# A nanobody against a CEACAM16-like protein

One leucine on a loop of the target touches four side chains of the starting nanobody. The target is carcinoembryonic antigen-related cell adhesion molecule 16-like, from Laurasiatheria, and beside that leucine lies a face of strands mixing hydrophobic and polar residues.

Target sequence: MSIVPVPTKPMEGQDVTLTVQGYPRDLLVYAWYRGPASEPNRLLSQLPSGSWIAGPAHTGREAGFANCSLLVQKLNLTDAGRYTLKTVTLQGKTETLELELQVARKCAEGVGGQLVPHRAS

Starting nanobody: EVQLLESGGGLVQPGGSLRLSCAASGFTSKDELESWVRQAPGKGPEWVSGIIWGDGDEYYADSVKGRFTISRDNSKNTLYLQMNSLRAEDTAVYYCAREIDFSGDDFRYYRGQGTLVTVSS

In silico complex, binder last:
């Protein structure tokens, strides 16, 4: 199982999908987290029915998919950082994956400027 | 000691009803997903229904929507599945399952011994 952002180098104001490849077919539940896998960081959980439940960290800009992928809409620079996916199968097998998302700054004039990844510091 | 004990299975004619119970003991976690999972002879496990602790939101597989109702009695720490309009394809061993500490470091998944439901004329 792997996570690939689409687009690979998203910019401020764009949407990104954290695309999951090789997800288990017998999922019981998955959850996405902004940062480490803990309840205060949970963005959402999704059940096999396709229903999803917003977590405490949900901002209204996130949506989950049946294939475990996560959409984050209208990116800002503070969306850069670690995202964690946790999955559980019907047999109780667990898997945890992390992605470090970079968000490129939108240049004020947009002319010939170099895209600069913004990492919180 | 953590225990899940299913009961209420049996033989029933098509169109009939059964109510399954799952008595739980030894559980103290708050971040729990409680589920019914079934396994028909010669098939893999299938998620049937789930309920999320606290809010009581109920979720169902498409195959059982409108026929099955999940519920919980918090005072008895007991999960229920009311099964109406039963069909031959509902024949399976029914298990209750519980996830503990899904967002934390000490995730655990428990499944009971199961109760057999046979739907046959």
């Amino acid at each position: 199982m792997s996570i690939v952002p689409v687009p690979t180098k998203p910019m401020e104001g764009q949407d990104v999908t954290l695309t999951v490849q090789g997800y288990p077919r017998d999922l019981l539940v998955y959850a996405w987290y902004r940062g480490p896998a803990s309840e205060p960081n949970r963005l959402l959980s999704q059940l096999p029915s396709g229903s999803w439940i917003a977590g405490p960290a949900h901002t209204g800009r996130e949506a989950g998919f049946a294939n475990c992928s996560l959409l984050v809409q209208k990116l800002n620079l503070t969306d850069a950082g670690r995202y964690t996916l946790k999955t559980v199968t019907l047999q109780g097998k667990t898997e945890t994956l992390e992605l470090e998302l970079q968000v490129a700054r939108k240049c004020a004039e947009g002319v010939g400027g170099q895209l600069v990844p913004h990492r919180a510091s | 000691e953590v225990q899940l004990l299913e009961s209420g299975g049996g033989l029933v004619q098509p169109g009939g009803s059964l109510r399954l119970s799952c008595a739980a003991s030894g559980f103290t976690s708050k971040d729990e997903l409680e589920s019914w999972v079934r396994q028909a002879p010669g098939k893999g496990p299938e998620w049937v229904s789930g309920i999320i602790w606290g809010d009581g939101d109920e979720y169902y597989a498409d195959s059982v929507k409108g026929r099955f109702t999940i519920s919980r009695d918090n005072s008895k720490n007991t999960l229920y599945l009311q099964m109406n309009s039963l069909r031959a394809e509902d024949t399976a061993v029914y298990y209750c399952a519980r996830e503990i500490d899904f967002s934390g470091d000490d995730f655990r998944y428990y499944r009971g011994q199961g109760t057999l439901v046979t739907v046959s004329s």

Every structure here, and every gain, loss or tie, comes from computation rather than measurement. Residues are numbered sequentially along each chain, without an antibody scheme.

The leucine is target Leu90, met by the binder's framework residues Val37, Pro45 and Trp47 and by Tyr109 of CDR3, the third binding loop. Each trial modifies the incumbent, the best design so far, and is compared with it.

## The binding loops and the strand face

What happens if binder Ile52, a CDR2 residue resting on target Ile53, goes to Asp, and Ser103, a CDR3 residue hydrogen-bonded to target Tyr33 and Glu39, goes to Thr? The variant is predicted to bind far more weakly. No reliable pose emerges, but a charge against a hydrophobic side chain is a plausible cost.

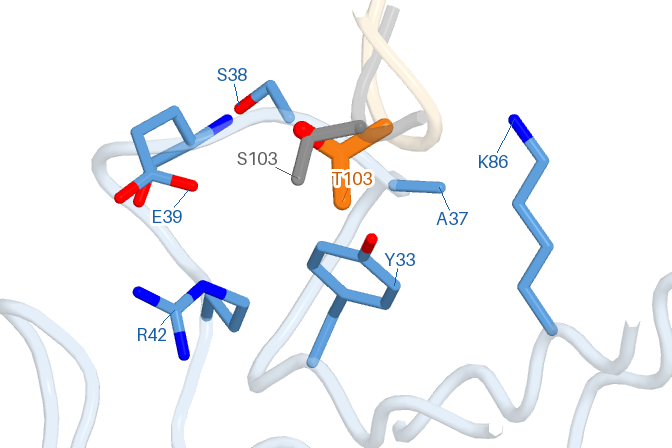
Ser103 to Thr, laid onto the earlier pose near target Tyr33, Ser38 and Glu39, with the old side chain gray, the new one orange and target residues blue. Here and below, any dashes link polar atoms that lie close in one sampled model; some don't hold up in repeat predictions, and the text doesn't count them.

Suppose Ser103 to Thr comes instead with Phe102 to Tyr, altering a CDR3 ring that lies against target Val29, Tyr30, Ala31, Lys86 and Val88? Predicted affinity is lower. The variant's placement is uncertain; the added hydroxyl may suit this largely nonpolar patch poorly, though either substitution could be responsible.

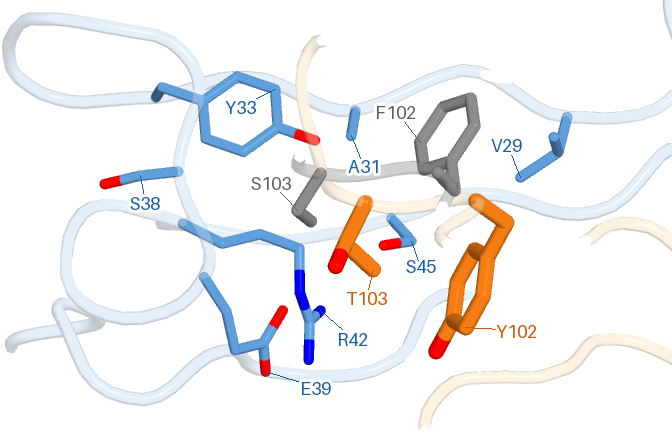
Ser103 to Thr and Phe102 to Tyr, laid onto the earlier pose near target Val29, Ala31, Tyr33 and Glu39.

What about Leu33 to Phe in CDR1 with Ile52 to Glu, replacing the binder's contacts with target Leu47 and Ile53, respectively? The modelled interaction gets much weaker. Without a dependable structure we can only infer a cause, but both acids tried at position 52 accompany large losses.

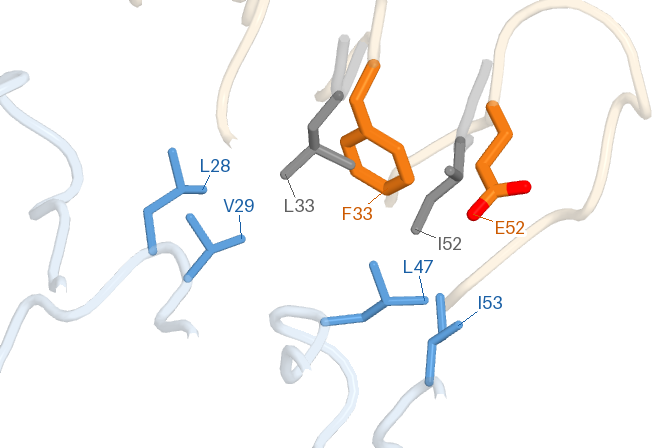
Leu33 to Phe and Ile52 to Glu, with target Leu28, Val29, Leu47 and Ile53.

Binder Gly104 grazes target Lys86, while binder Tyr109 touches target Leu28, Leu90, Gln91 and Gly92 and hydrogen-bonds to the Leu90 backbone. How do Gly104 to Thr and Tyr109 to Ile fare? This design is predicted to bind more weakly, and its pose is unresolved. Isoleucine cannot supply tyrosine's hydrogen bond, and replacing glycine may also restrict CDR3.

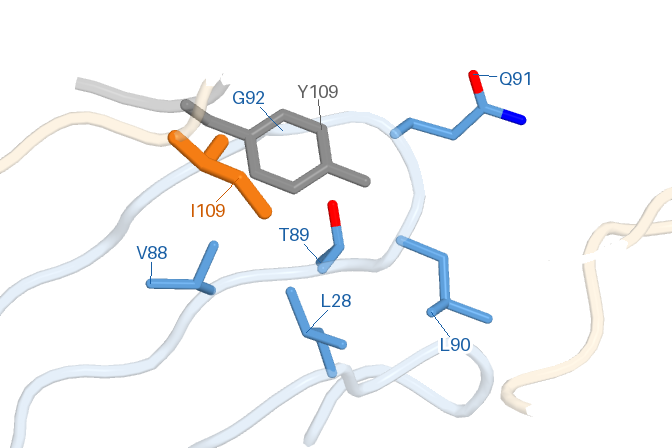
Tyr109 to Ile, with target Leu28, Leu90, Gln91 and Gly92.

What if CDR3 redistributes its bulk, with Phe102 to Trp on the patch around target Ala31, and Phe107 to Thr where the ring meets target Val88 and Thr94? Predicted affinity falls. The new contacts cannot be assigned reliably, but tryptophan might crowd one spot while threonine leaves the other uncovered.

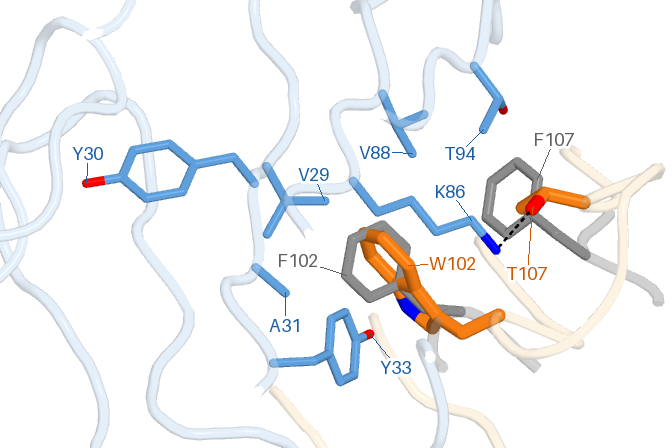
Phe102 to Trp and Phe107 to Thr, with target Val29, Ala31, Lys86, Val88 and Thr94.

## CDR2 and its neighbours

Binder Leu33 and CDR2's Tyr59 both lean on target Leu47, and the tyrosine also reaches target Ser51. What follows from Leu33 to Ile with Tyr59 to Leu? The modelled interaction weakens, leaving no trustworthy pose. Both replacements are hydrophobic, so shape or reach may be the difficulty.

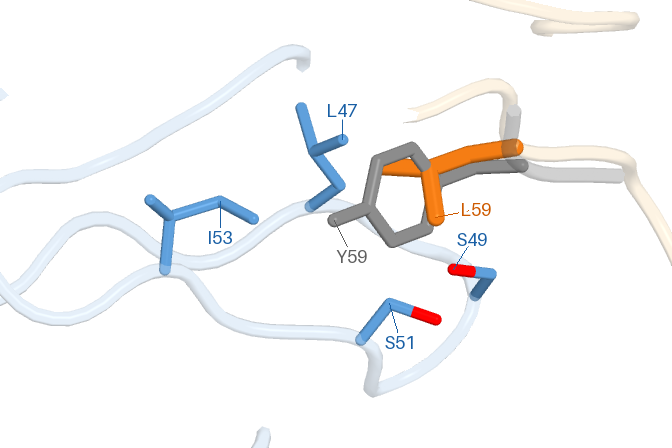
Tyr59 to Leu, with target Leu47, Ser49, Ser51 and Ile53.

And Ile52 to Leu, against target Ile53, together with Glu99 to Leu, where the CDR3 acid only brushes target Leu28 and Val29? The variant is predicted to bind more tightly and becomes the incumbent. Binder Leu52 keeps the Ile53 contact and Leu99 settles against target Val88, although binder Tyr59 leaves target Ser51. Removing a charge from hydrophobic surroundings probably helps, but the two substitutions are not tested apart.

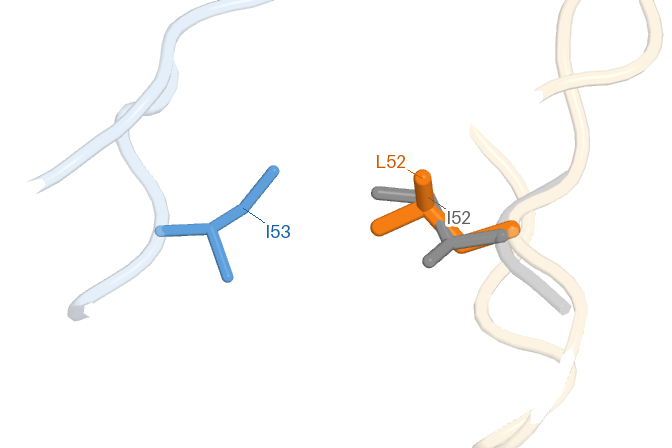
Ile52 to Leu, with target Ile53.

Binder Tyr59 now touches target Leu47 and Ile53, while Ser35 in CDR1 skims target Leu28. Where do Ser35 to Asp and Tyr59 to Asn take us? Predicted affinity is lower. Asn59 hydrogen-bonds to target Ser51 and Asp35 remains marginal, but binder Phe102 and Tyr109 lose their hydrogen bonds to the target. One new bond apparently fails to repay disturbances elsewhere.

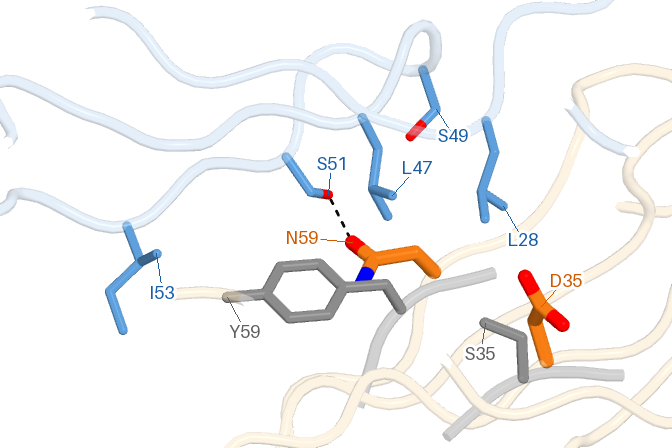
Tyr59 to Asn and Ser35 to Asp, with target Leu28, Leu47, Ser51 and Ile53.

What if that tyrosine loses only its hydroxyl, Tyr59 to Phe, while Phe102 to Met replaces the binder's ring on the Ala31 patch of the target? The design is predicted to bind more weakly. Phe59 touches target Leu47 and Ser51, but Met102 makes just a backbone hydrogen bond to target Tyr33. Losing the ring's broad packing is the likely cost.

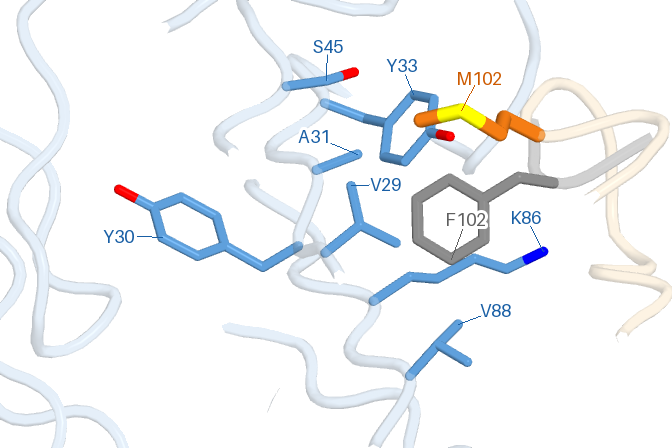
Phe102 to Met, with target Val29, Tyr30, Ala31, Tyr33, Lys86 and Val88.

## CDR3 and the polar edge

Binder Asp55 in CDR2 has no lasting target contact, whereas Ser103 touches target Tyr33 and hydrogen-bonds to Glu39 and the Ser38 backbone. What do Asp55 to Ser and Ser103 to Thr do? Predicted affinity is about the same, and the incumbent stays. Thr103 retains the Glu39 bond and touches target Arg42, amid gains and losses elsewhere. This hints that its partners drove the earlier losses, though the background now differs.

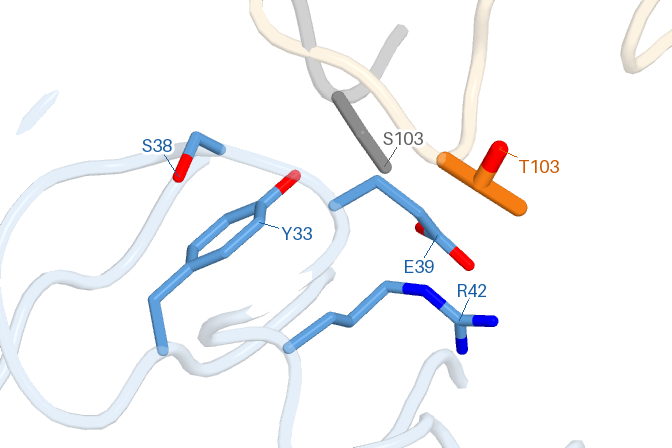
Ser103 to Thr, with target Tyr33, Ser38, Glu39 and Arg42.

How about giving up that serine's hydroxyl, Ser103 to Phe, and enlarging the binder's ring on target Val88 and Thr94, Phe107 to Trp? The modelled interaction gets stronger, and both substitutions carry forward. Phe103 lies against target Arg42 and Ile53, and Trp107 spans target Val29 to Ala31 and Lys86 to Val88. Binder Phe102 shifts toward target Leu47, while binder Leu52 slips off Ile53. CDR3 appears to repack, with the broad indole taking over the patch Phe102 covered.

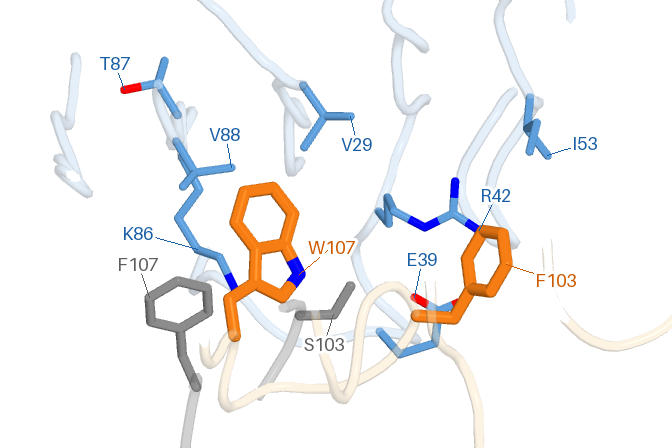
Phe107 to Trp and Ser103 to Phe, with target Val29, Arg42, Ile53, Lys86 and Val88.

Binder Tyr59 now rests on target Leu47, Ser49 and Ser51, and binder Leu99 on target Leu28 and Val88. What if they swap, Tyr59 to Leu and Leu99 to Tyr? Predicted affinity is far lower. Tyr99 hydrogen-bonds to the backbone of target Leu90 but gives up Val88, and Leu59 misses Ser51. Binder Phe102, Phe103 and Asp105 also lose contacts, suggesting that the larger residue at 99 displaces CDR3.

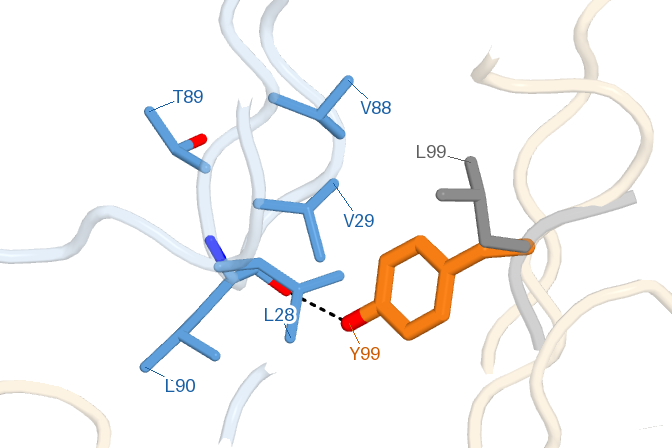
Leu99 to Tyr, with target Leu28, Val88 and Leu90.

What of Leu52 to Met, where the binder now scarcely reaches target Ile53, with Phe102 to Tyr, where it touches target Val29 and Leu47? The modelled interaction gets weaker. Met52 regains Ile53, and Tyr102 trades Leu47 for a hydrogen bond to target Ser45. Meanwhile binder Phe103 leaves Ile53 and Asp105 loses its bond to the backbone of target Glu39, which may outweigh those gains.

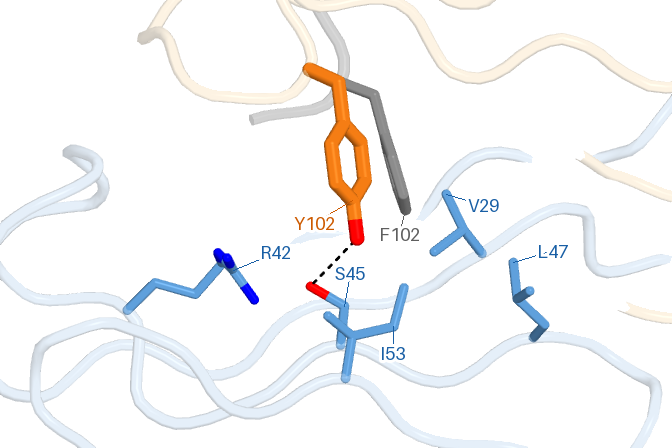
Phe102 to Tyr, with target Val29, Ser45 and Leu47.

## The margins of the interface

Binder Glu34 in CDR1 has no steady partner on the target, while Phe103 covers target Arg42 and Ile53. What comes of Glu34 to Met with Phe103 to Thr? Predicted affinity is essentially unchanged, so neither is kept. Thr103 makes only glancing contact, but binder Phe102 picks up target Ile53 and Leu99 adds target Val29, perhaps compensating.

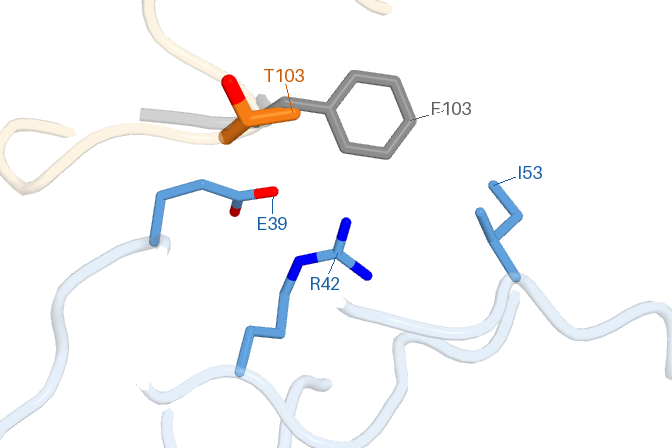
Phe103 to Thr, with target Glu39, Arg42 and Ile53.

In CDR2, Glu58 makes no stable target contact, and Tyr59 still meets target Leu47, Ser49 and Ser51. What would you expect from Glu58 to Thr with Tyr59 to Met? The variant is predicted to bind more tightly and replaces the incumbent. Met59 runs along target Leu47, Pro48 and Ser49, and binder Tyr109 gains target Val88. A flexible, unbranched chain may follow this surface better than a ring or a shorter residue, though removing the neighbouring charge could also contribute.

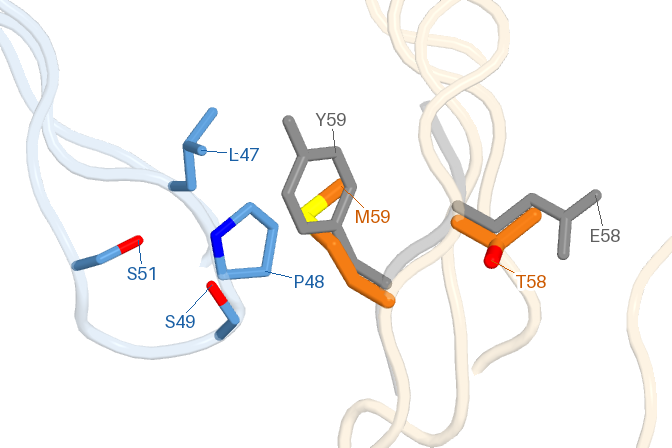
Tyr59 to Met and Glu58 to Thr, with target Leu47, Pro48, Ser49 and Ser51.

## The whole interface

This incumbent is the best design overall, carrying Ile52 to Leu, Glu58 to Thr, Tyr59 to Met, Glu99 to Leu, Ser103 to Phe and Phe107 to Trp. Its interface is confidently modelled, and its predicted affinity is far higher than the starting nanobody's.

Final nanobody: EVQLLESGGGLVQPGGSLRLSCAASGFTSKDELESWVRQAPGKGPEWVSGILWGDGDTMYADSVKGRFTISRDNSKNTLYLQMNSLRAEDTAVYYCARLIDFFGDDWRYYRGQGTLVTVSS

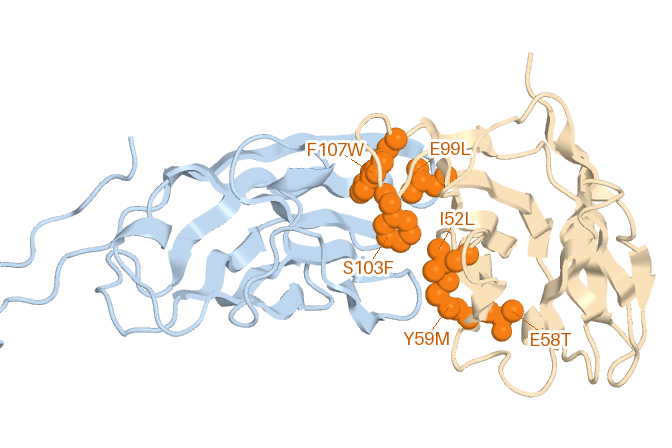
The final complex, with the target pale blue, the binder pale orange and side chains that differ from the start as orange spheres.

What, then, does this target want? The predictions favor broad hydrophobic coverage. Binder Val37, Pro45, Trp47 and Tyr109 surround target Leu90, with the tyrosine bonded to its backbone. Across the strands, the favored binder combines a large aromatic at 107, phenylalanine at 102 and leucines at 33 and 99, with a flexible methionine at 59. Position 103 is more forgiving, accepting either a ring or a small polar residue.

The predictions disfavor designs with acids at binder position 52, tyrosine at 99, smaller residues at 107 or 109, or any tested replacement for Phe102. Because substitutions come in pairs, these individual preferences remain inferences. They also counsel against accepting a new hydrogen bond at the expense of established packing.